User: A tyrosine on one of the target's helices sits in the site I want to understand. The target is a Fur-family ferric uptake regulator from Bacteroidota, possibly just one domain, and the design is a 72-residue minibinder.

Target: MGPELEVKLEEKSIKPTTMRLLVLKKLVDSNVAISLNDLESKFDRADKATLYRTLKTFEKKKLIHSIEDGTGAVKYALCEEGCACEPKDQHTHFHCIKCNETYCLTQSKIPAASIPAGFNALSVSMVYQGVCNKCS

Starting binder: SEEEFYKKLAKIFAKLNFEEQKDFLFEVFFESRYQLKVLAKYIVEEMSREGFRKILKENGFSEKDIAYIMSN

This is the structural model for those sequences.
């Protein structure tokens, strides 16, 4: 937990607090994207509004990104180091319909598409629906 | 009917005090942001778009989430 987590926050201009360090630890320890309910379940007594604000601060500072995986709930995952999390750097995601986990496929870039002249795309997302290797 | 269910929930929400409304909003949002968007259509019929937007702002929802929730 110690200095590495504090450095990660400071690199994104986020002042370390106890709550921010604890939430970051949970995100770093996860191999999959986390919903708000999943994150809350990892704390004994977490205030939902506090968790929400913490994640929104992390998202605004580009420490994490949000994922809509088709379930209706928003999930979050850490941005890769060195990634600006701009639209052209976005990777694909995979939602397992069996275990409901959502994976970041960081090696899978979203294919470039032709956008008509005059259209200004602000973001793009691609989510596979399927069955992961652990549920196959 | 599903419409009658949401209309009933919206009427209940409109009568809740501030702390109860806060708890309700985050409980639904944590479960499904989409479900809160669907419910919002009926809540605005009970209290107005501007009234509900103010409640969302006072509870600390981001402008992006408010826009999504109220996009109906």
């Amino acid at each position: 937990m110690g200095p590495e987590l504090e450095v990660k926050l400071e690199e994104k201009s986020i002042k370390p607090t106890t709550m921010r360090l604890l939430v970051l630890k949970k995100l770093v320890d996860s191999n999959v994207a986390i919903s708000l309910n999943d994150l809350e379940s990892k704390f004994d007594r977490a205030d939902k509004a506090t968790l929400y604000r913490t994640l929104k601060t992390f998202e605004k500072k580009k420490l994490i990104h949000s994922i809509e995986d088709g379930t209706g709930a928003v999930k979050y995952a850490l941005c890769e180091e060195g990634c600006a999390c701009e639209p052209k750097d976005q990777h694909t995601h995979f939602h397992c319909i069996k275990c409901n986990e959502t994976y970041c496929l960081t090696q899978s870039k979203i294919p470039a598409a032709s956008i008509p002249a005059g259209f200004n795309a602000l973001s793009v997302s691609m989510v596979y629906q399927g069955v992961c290797n652990k549920c196959s | 009917s599903e419409e009658e269910f949401y209309k009933k929930l919206a009427k209940i929400f409109a009568k809740l005090n501030f702390e109860e409304q806060k708890d309700f909003l985050f409980e639904v949002f944590f479960e499904s942001r989409y479900q809160l968007k669907v419910l919002a259509k009926y809540i605005v019929e009970e209290m107005s778009r501007e009234g509900f937007r103010k409640i969302l702002k006072e509870n600390g929802f981001s402008e992006k989430d408010i826009a999504y929730i109220m996009s109906n």

How do they meet?

Reply: That tyrosine, target Tyr52, touches binder Phe26, Phe29, Phe61, Ser62 and Asp65. Binder Phe30 lies among target Leu36, Asn37, Glu40, Lys48 and Leu51, while binder residues 32 to 34 follow the target loop at Gly72. All structures and binding effects here, however plausible, are computed rather than measured. Each mutant is built on and compared with the best design so far, called the reference.

User: Does binding get better or worse with Ser32→Leu in the binder?

Reply: Worse, the prediction says. Ser32, in a binder loop, hydrogen-bonds to the backbone of target Gly72. Leucine has no hydroxyl to offer, which may explain why the mutant finds no reliable position on the target.

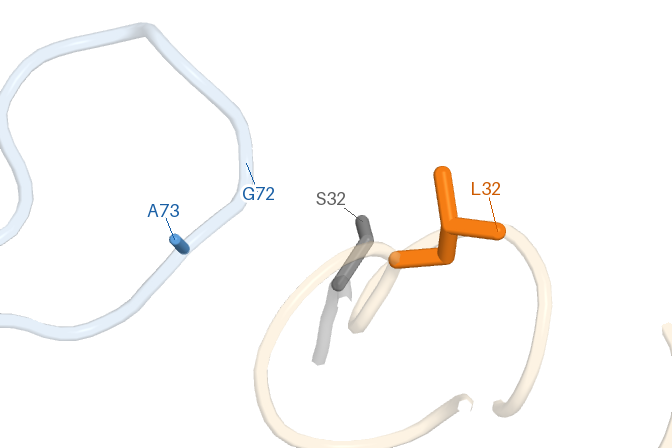
Ser32→Leu beside target Gly72 and Ala73, with the old side chain gray, the new one orange and target residues blue. Throughout, dashed lines are the polar contacts of just the one model drawn; some don't hold up in repeat predictions, and the text doesn't count them.

User: Should Arg33→Gln be considered a gain-of-binding mutant?

Reply: Yes, it is predicted to gain binding, and it becomes the reference. Arg33, in helix 3, forms a salt bridge with target Glu68 and a backbone-to-backbone hydrogen bond with Gly72. Glutamine gives up the bridge, keeps the backbone bond and rests against target Val74. That fit apparently outweighs the charge pairing.

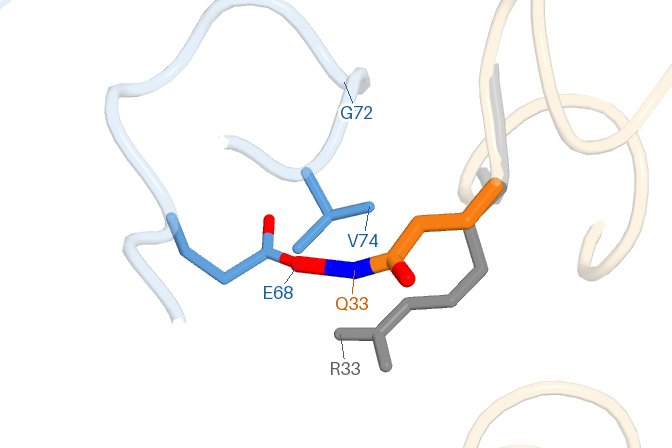
Arg33→Gln with target Glu68, Gly72 and Val74.

User: Should I expect Phe29→Leu to leave binding intact, or change it?

Reply: Expect a large change for the worse. Phe29, in helix 2, lies against target Leu36 and Tyr52, and with leucine no dependable complex emerges. The smaller side chain may supply too little packing to hold this reference in place.

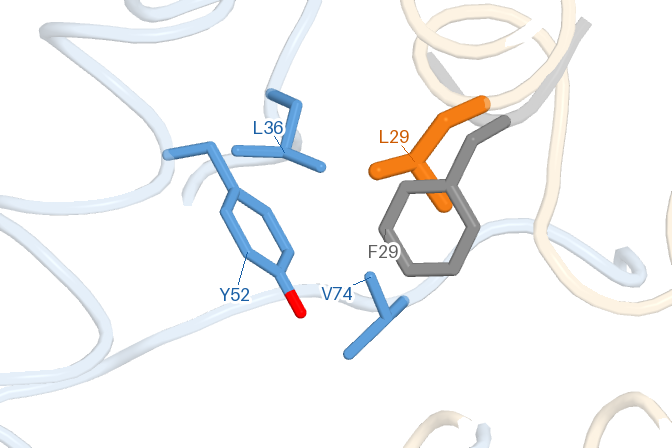
Phe29→Leu, overlaid on the earlier design's pose, with target Leu36, Tyr52 and Val74.

User: Does Phe30→Asn compromise recognition of the target?

Reply: Yes, predicted recognition suffers badly. Phe30 reaches from helix 2 to target Leu36, Asn37, Glu40, Lys48 and Leu51, and its backbone hydrogen-bonds to Asn37. Small, polar asparagine probably cannot replace so much nonpolar surface, and the binder's placement becomes uncertain.

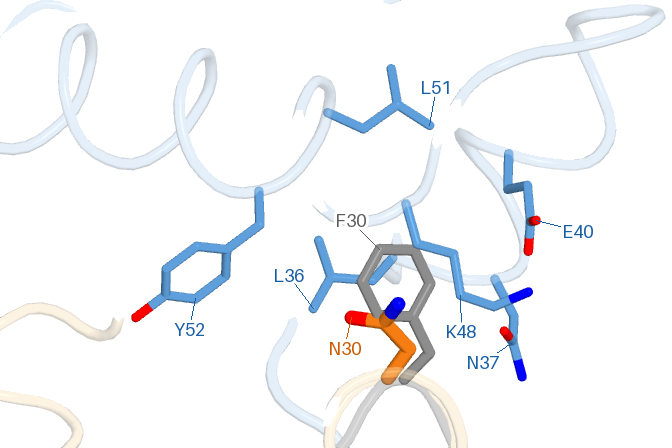
Phe30→Asn, overlaid on the earlier pose, among target Leu36, Asn37, Glu40, Lys48 and Leu51.

User: Is binding better or worse with Phe26→Tyr?

Reply: Far worse, as modelled. This helix 2 ring sits against target Lys48, Ala49 and Tyr52. Tyrosine adds only a hydroxyl, which might crowd the site or be buried without a partner, but the mutant yields no trustworthy arrangement to show which.

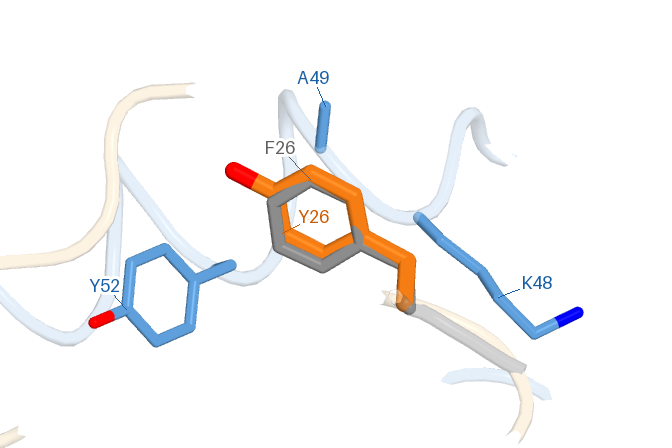
Phe26→Tyr, overlaid on the earlier pose, with target Lys48, Ala49 and Tyr52.

User: Does Gln33→Pro count as a gain of binding?

Reply: No, it is predicted to lose binding. Gln33 touches target Val74 and bonds through its backbone to Gly72, whereas the mutant has no clear docking position. Proline lacks an amide hydrogen and restricts the backbone, either of which could upset that pairing.

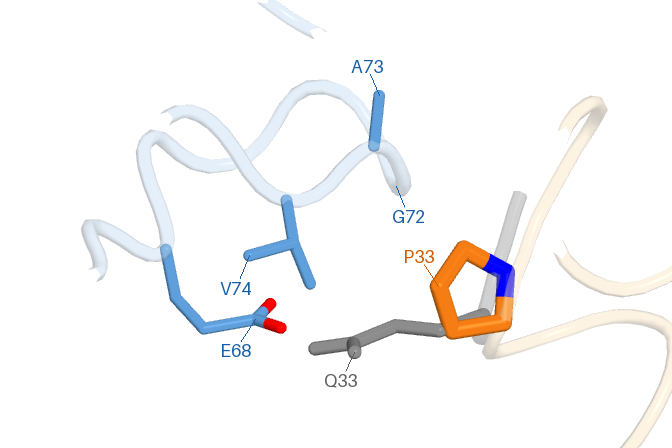
Gln33→Pro with target Glu68, Gly72, Ala73 and Val74.

User: Would Phe30→Trp leave binding intact, or change it?

Reply: Change it, much for the worse, by prediction. Tryptophan is still aromatic, but its larger ring system probably fits poorly where phenylalanine nestles between target Leu36, Lys48 and Leu51. No convincing complex results.

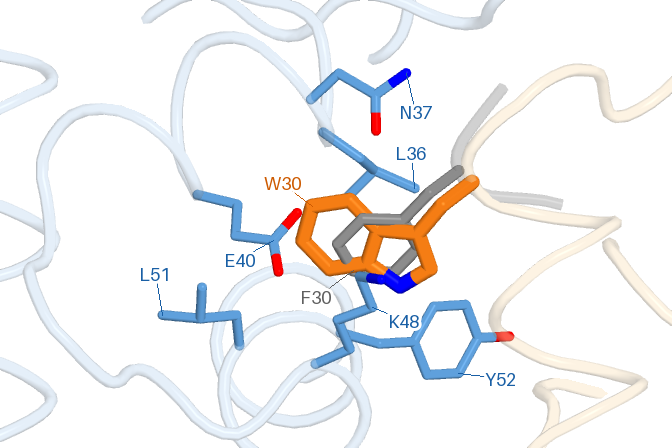
Phe30→Trp among target Leu36, Asn37, Glu40, Lys48 and Leu51.

User: Is recognition compromised by Phe30→Gln?

Reply: Yes, the computed loss is large, and the binder cannot be placed with confidence. Glutamine reaches farther than asparagine, yet still brings a polar amide to the target leucines that the ring touches. Length alone seems no substitute for nonpolar bulk.

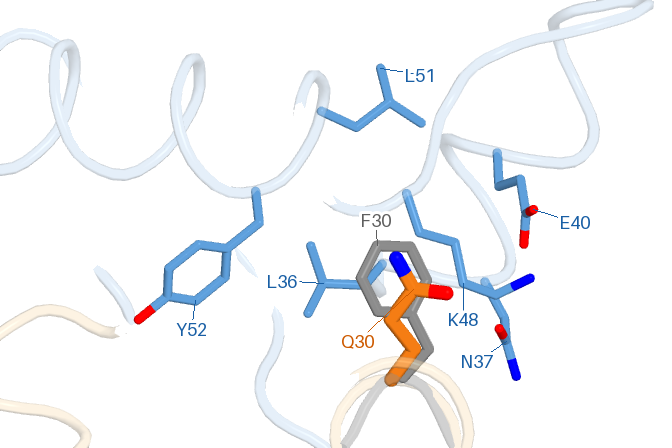
Phe30→Gln, overlaid on the earlier pose, among target Leu36, Asn37, Glu40, Lys48 and Leu51.

User: With Gln33→Asn, does binding to the target get worse or better?

Reply: Much worse, in the prediction. Asparagine keeps the amide but is a carbon shorter, so it may miss target Val74 or disturb the backbone bond to Gly72. Without a settled complex, both explanations remain guesses.

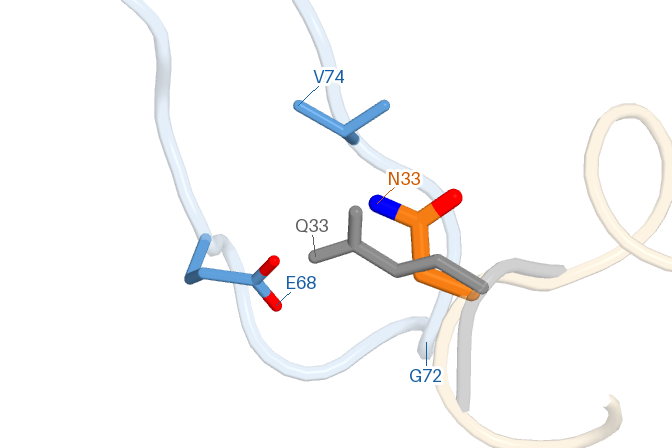
Gln33→Asn, overlaid on the earlier pose, with target Glu68, Gly72 and Val74.

User: Is Phe61→Leu a gain-of-binding replacement?

Reply: No, predicted binding falls sharply. Phe61 extends from a binder loop onto target Tyr52, and the leucine mutant has no well-defined binding mode. The ring may support that contact or the shape of its own loop.

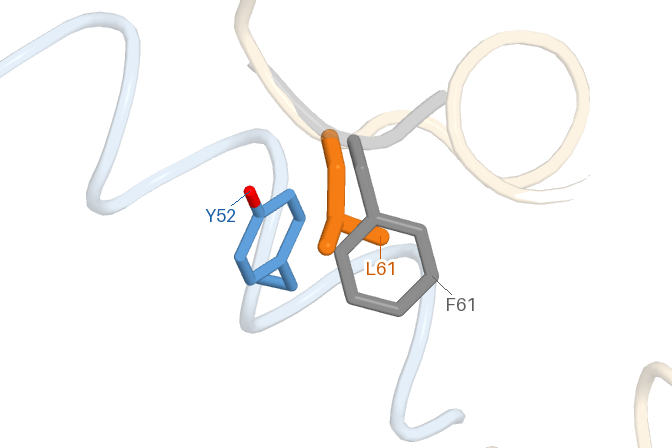
Phe61→Leu, overlaid on the earlier pose, beside target Tyr52.

User: Should I expect binding to stay intact with Glu31→Leu?

Reply: No, expect it to change greatly for the worse. Glu31, in helix 2, hydrogen-bonds to target Asn37. Leucine's side chain cannot do so, which plausibly contributes to the mutant's uncertain placement.

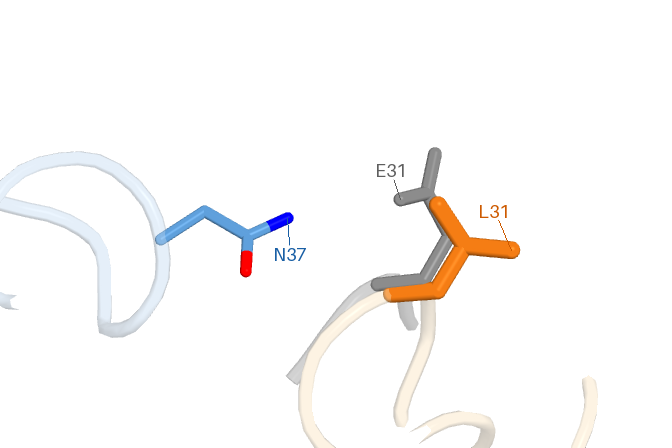
Glu31→Leu, overlaid on the earlier pose, beside target Asn37.

User: Does Ser62→Asp compromise recognition?

Reply: No, predicted recognition improves greatly, and this mutant becomes the reference, with Gln33 retained. The loop residue keeps its backbone hydrogen bond to target Tyr52, while aspartate adds packing and a salt bridge with target Lys56. That pairing seems to outweigh the like charges now close together: binder Asp62 near target Glu59, and binder Lys64 near target Lys56.

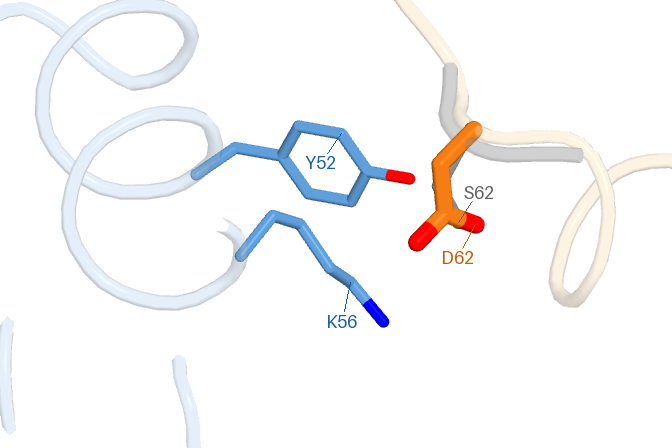
Ser62→Asp with target Tyr52 and Lys56.

User: Does binding get better or worse with Asp62→Ala?

Reply: Far worse, as computed. Alanine preserves the backbone bond to target Tyr52 and still touches Lys56, but the salt bridge disappears, as does binder Phe61's contact with Tyr52. Binder Lys64 no longer sits near Lys56, yet that relief does not compensate, suggesting that the carboxylate matters.

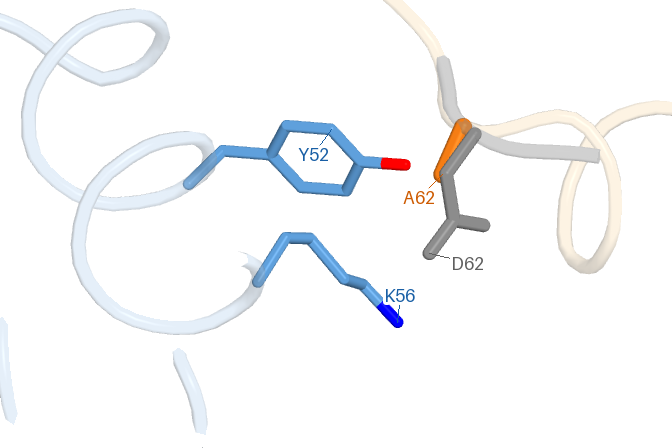
Asp62→Ala with target Tyr52 and Lys56.

User: On this reference, should Ser32→Leu be considered a gain of binding?

Reply: No, it shows a large predicted loss. Leucine leans on target Gly72 instead of hydrogen-bonding to it. Binder Phe30 also loses touch with target Glu40 and Leu51, and binder Glu31 loses its bond to Asn37, so the bulkier residue appears to shift the neighbouring helix.

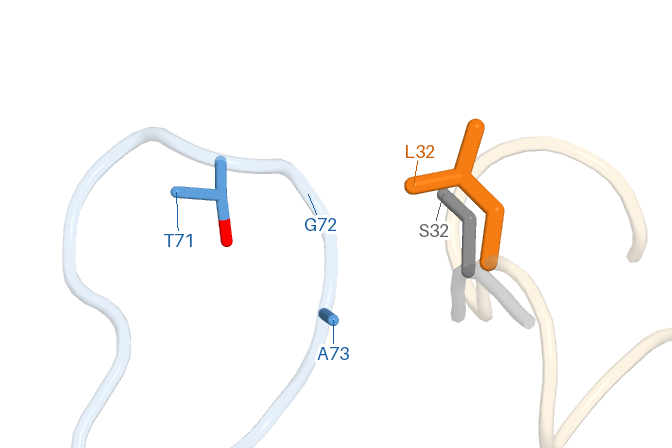
Ser32→Leu with target Thr71, Gly72 and Ala73.

User: Will Asp62→Glu leave binding intact, or change it?

Reply: Change it for the worse, the prediction says. Glutamate keeps the backbone bond to target Tyr52 and lies against Tyr52 and Lys56, but its salt bridge goes to target Lys60. Although binder Lys64 no longer approaches Lys56, the shorter aspartate seems to put the charge in a better place.

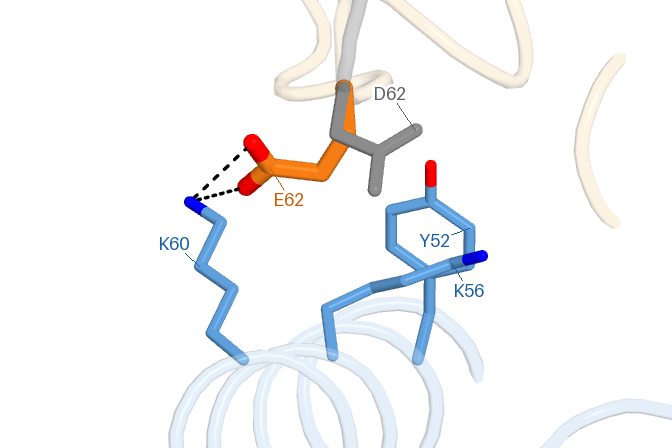
Asp62→Glu with target Tyr52, Lys56 and Lys60.

User: With Asp62 present, does Phe29→Leu compromise recognition?

Reply: No, modelled recognition improves, and Leu29 joins Gln33 and Asp62 in the reference. Leucine touches target Leu36 and Tyr52, as the ring does. Binder Phe30 gains a backbone hydrogen bond to target Asn37, while Gln33 loses a bond to target Glu68 and Phe61 leaves Tyr52. These exchanges do not clearly explain the gain. The same replacement fares badly alongside Ser62, so Asp62 may anchor the binder enough for a smaller residue to settle in.

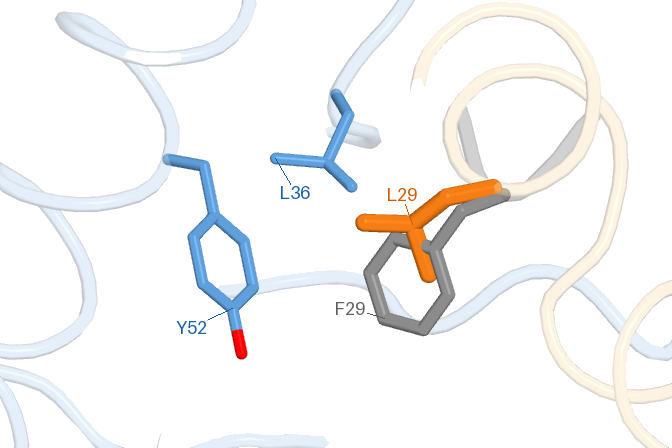
Phe29→Leu with target Leu36 and Tyr52.

User: Is binding better or worse with Gln21→Arg?

Reply: Most likely neither: predicted binding is about the same, and the reference keeps Gln21. Neither side chain at this helix 2 position makes lasting contact with the target, so the added charge presumably has little to act on.

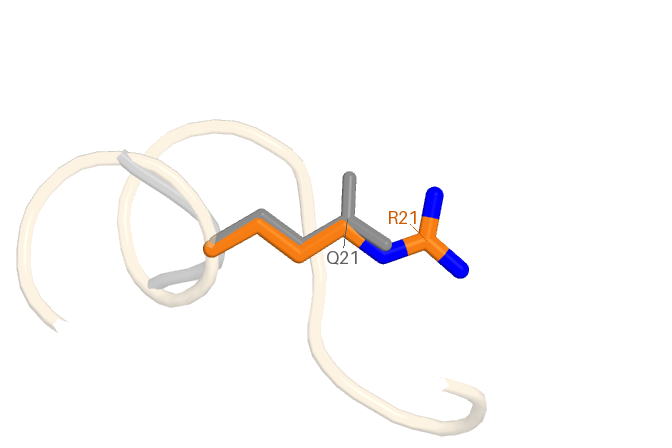
Gln21→Arg, with no target residue near enough to be drawn.

User: Should I count Phe30→Leu as a gain-of-binding mutant?

Reply: No, it is predicted to lose heavily. Leucine still meets target Leu36, Asn37, Glu40 and Lys48, but misses Leu51, and the backbone bond to Asn37 goes too. Being nonpolar is apparently insufficient without the ring's reach and shape.

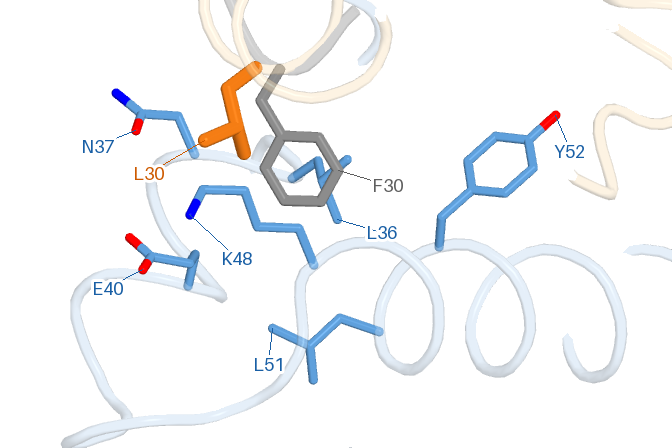
Phe30→Leu among target Leu36, Asn37, Glu40, Lys48 and Leu51.

User: Should I expect Gln33→Val to preserve binding, or change it?

Reply: Expect a change for the worse. Valine retains both the backbone bond to target Gly72 and the contact with Val74, so the contacts do not explain the loss. Its branched side chain may simply suit helix 3 less well.

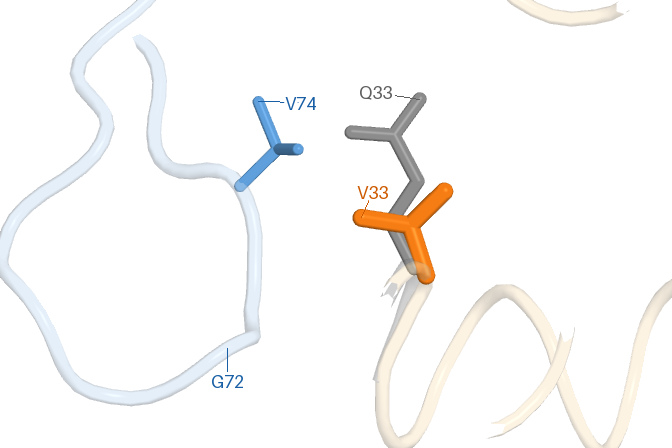
Gln33→Val with target Gly72 and Val74.

User: Which design comes out best overall?

Reply: The one carrying Phe29→Leu + Arg33→Gln + Ser62→Asp. It is predicted to bind far better than the starting binder, and its interface is modelled with confidence.

Final binder: SEEEFYKKLAKIFAKLNFEEQKDFLFEVLFESQYQLKVLAKYIVEEMSREGFRKILKENGFDEKDIAYIMSN

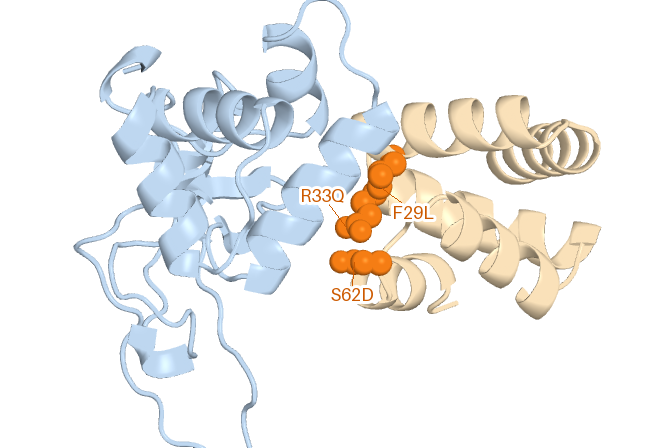
The whole final complex, with the target pale blue, the binder pale orange and the side chains that differ from the start as orange spheres.

User: What does this target want from a binder?

Reply: The predictions favor a closely fitted nonpolar face on helix 2. Binder Phe30 reaches target Leu51 and outperforms every smaller, larger or polar alternative tried. Binder Phe26, against target Lys48, Ala49 and Tyr52, does much better without a hydroxyl. Position 29 covers target Leu36 and Tyr52, with leucine preferred only once Asp62 is present.

Along the target's Gly72 loop, they favor a small hydrogen-bonding serine at binder position 32 and backbone bonds from Gln33 and Tyr34. Glutamine at 33 beats arginine, proline, asparagine and valine.

Around target Tyr52 and Lys56, they favor short acidic side chains. Binder Asp62 pairs with Lys56, and removing or extending its carboxylate costs predicted binding. Binder Asp65 also pairs with Lys56, Glu27 with target Lys48, and Lys64 with target Glu59, although no mutant tests those positions.

The predictions also argue against leucine at binder positions 31, 32 and 61. For Glu31 and Phe61 that advice is less certain, since it comes from a reference lacking Asp62, and neither keeps a steady target contact in the final complex.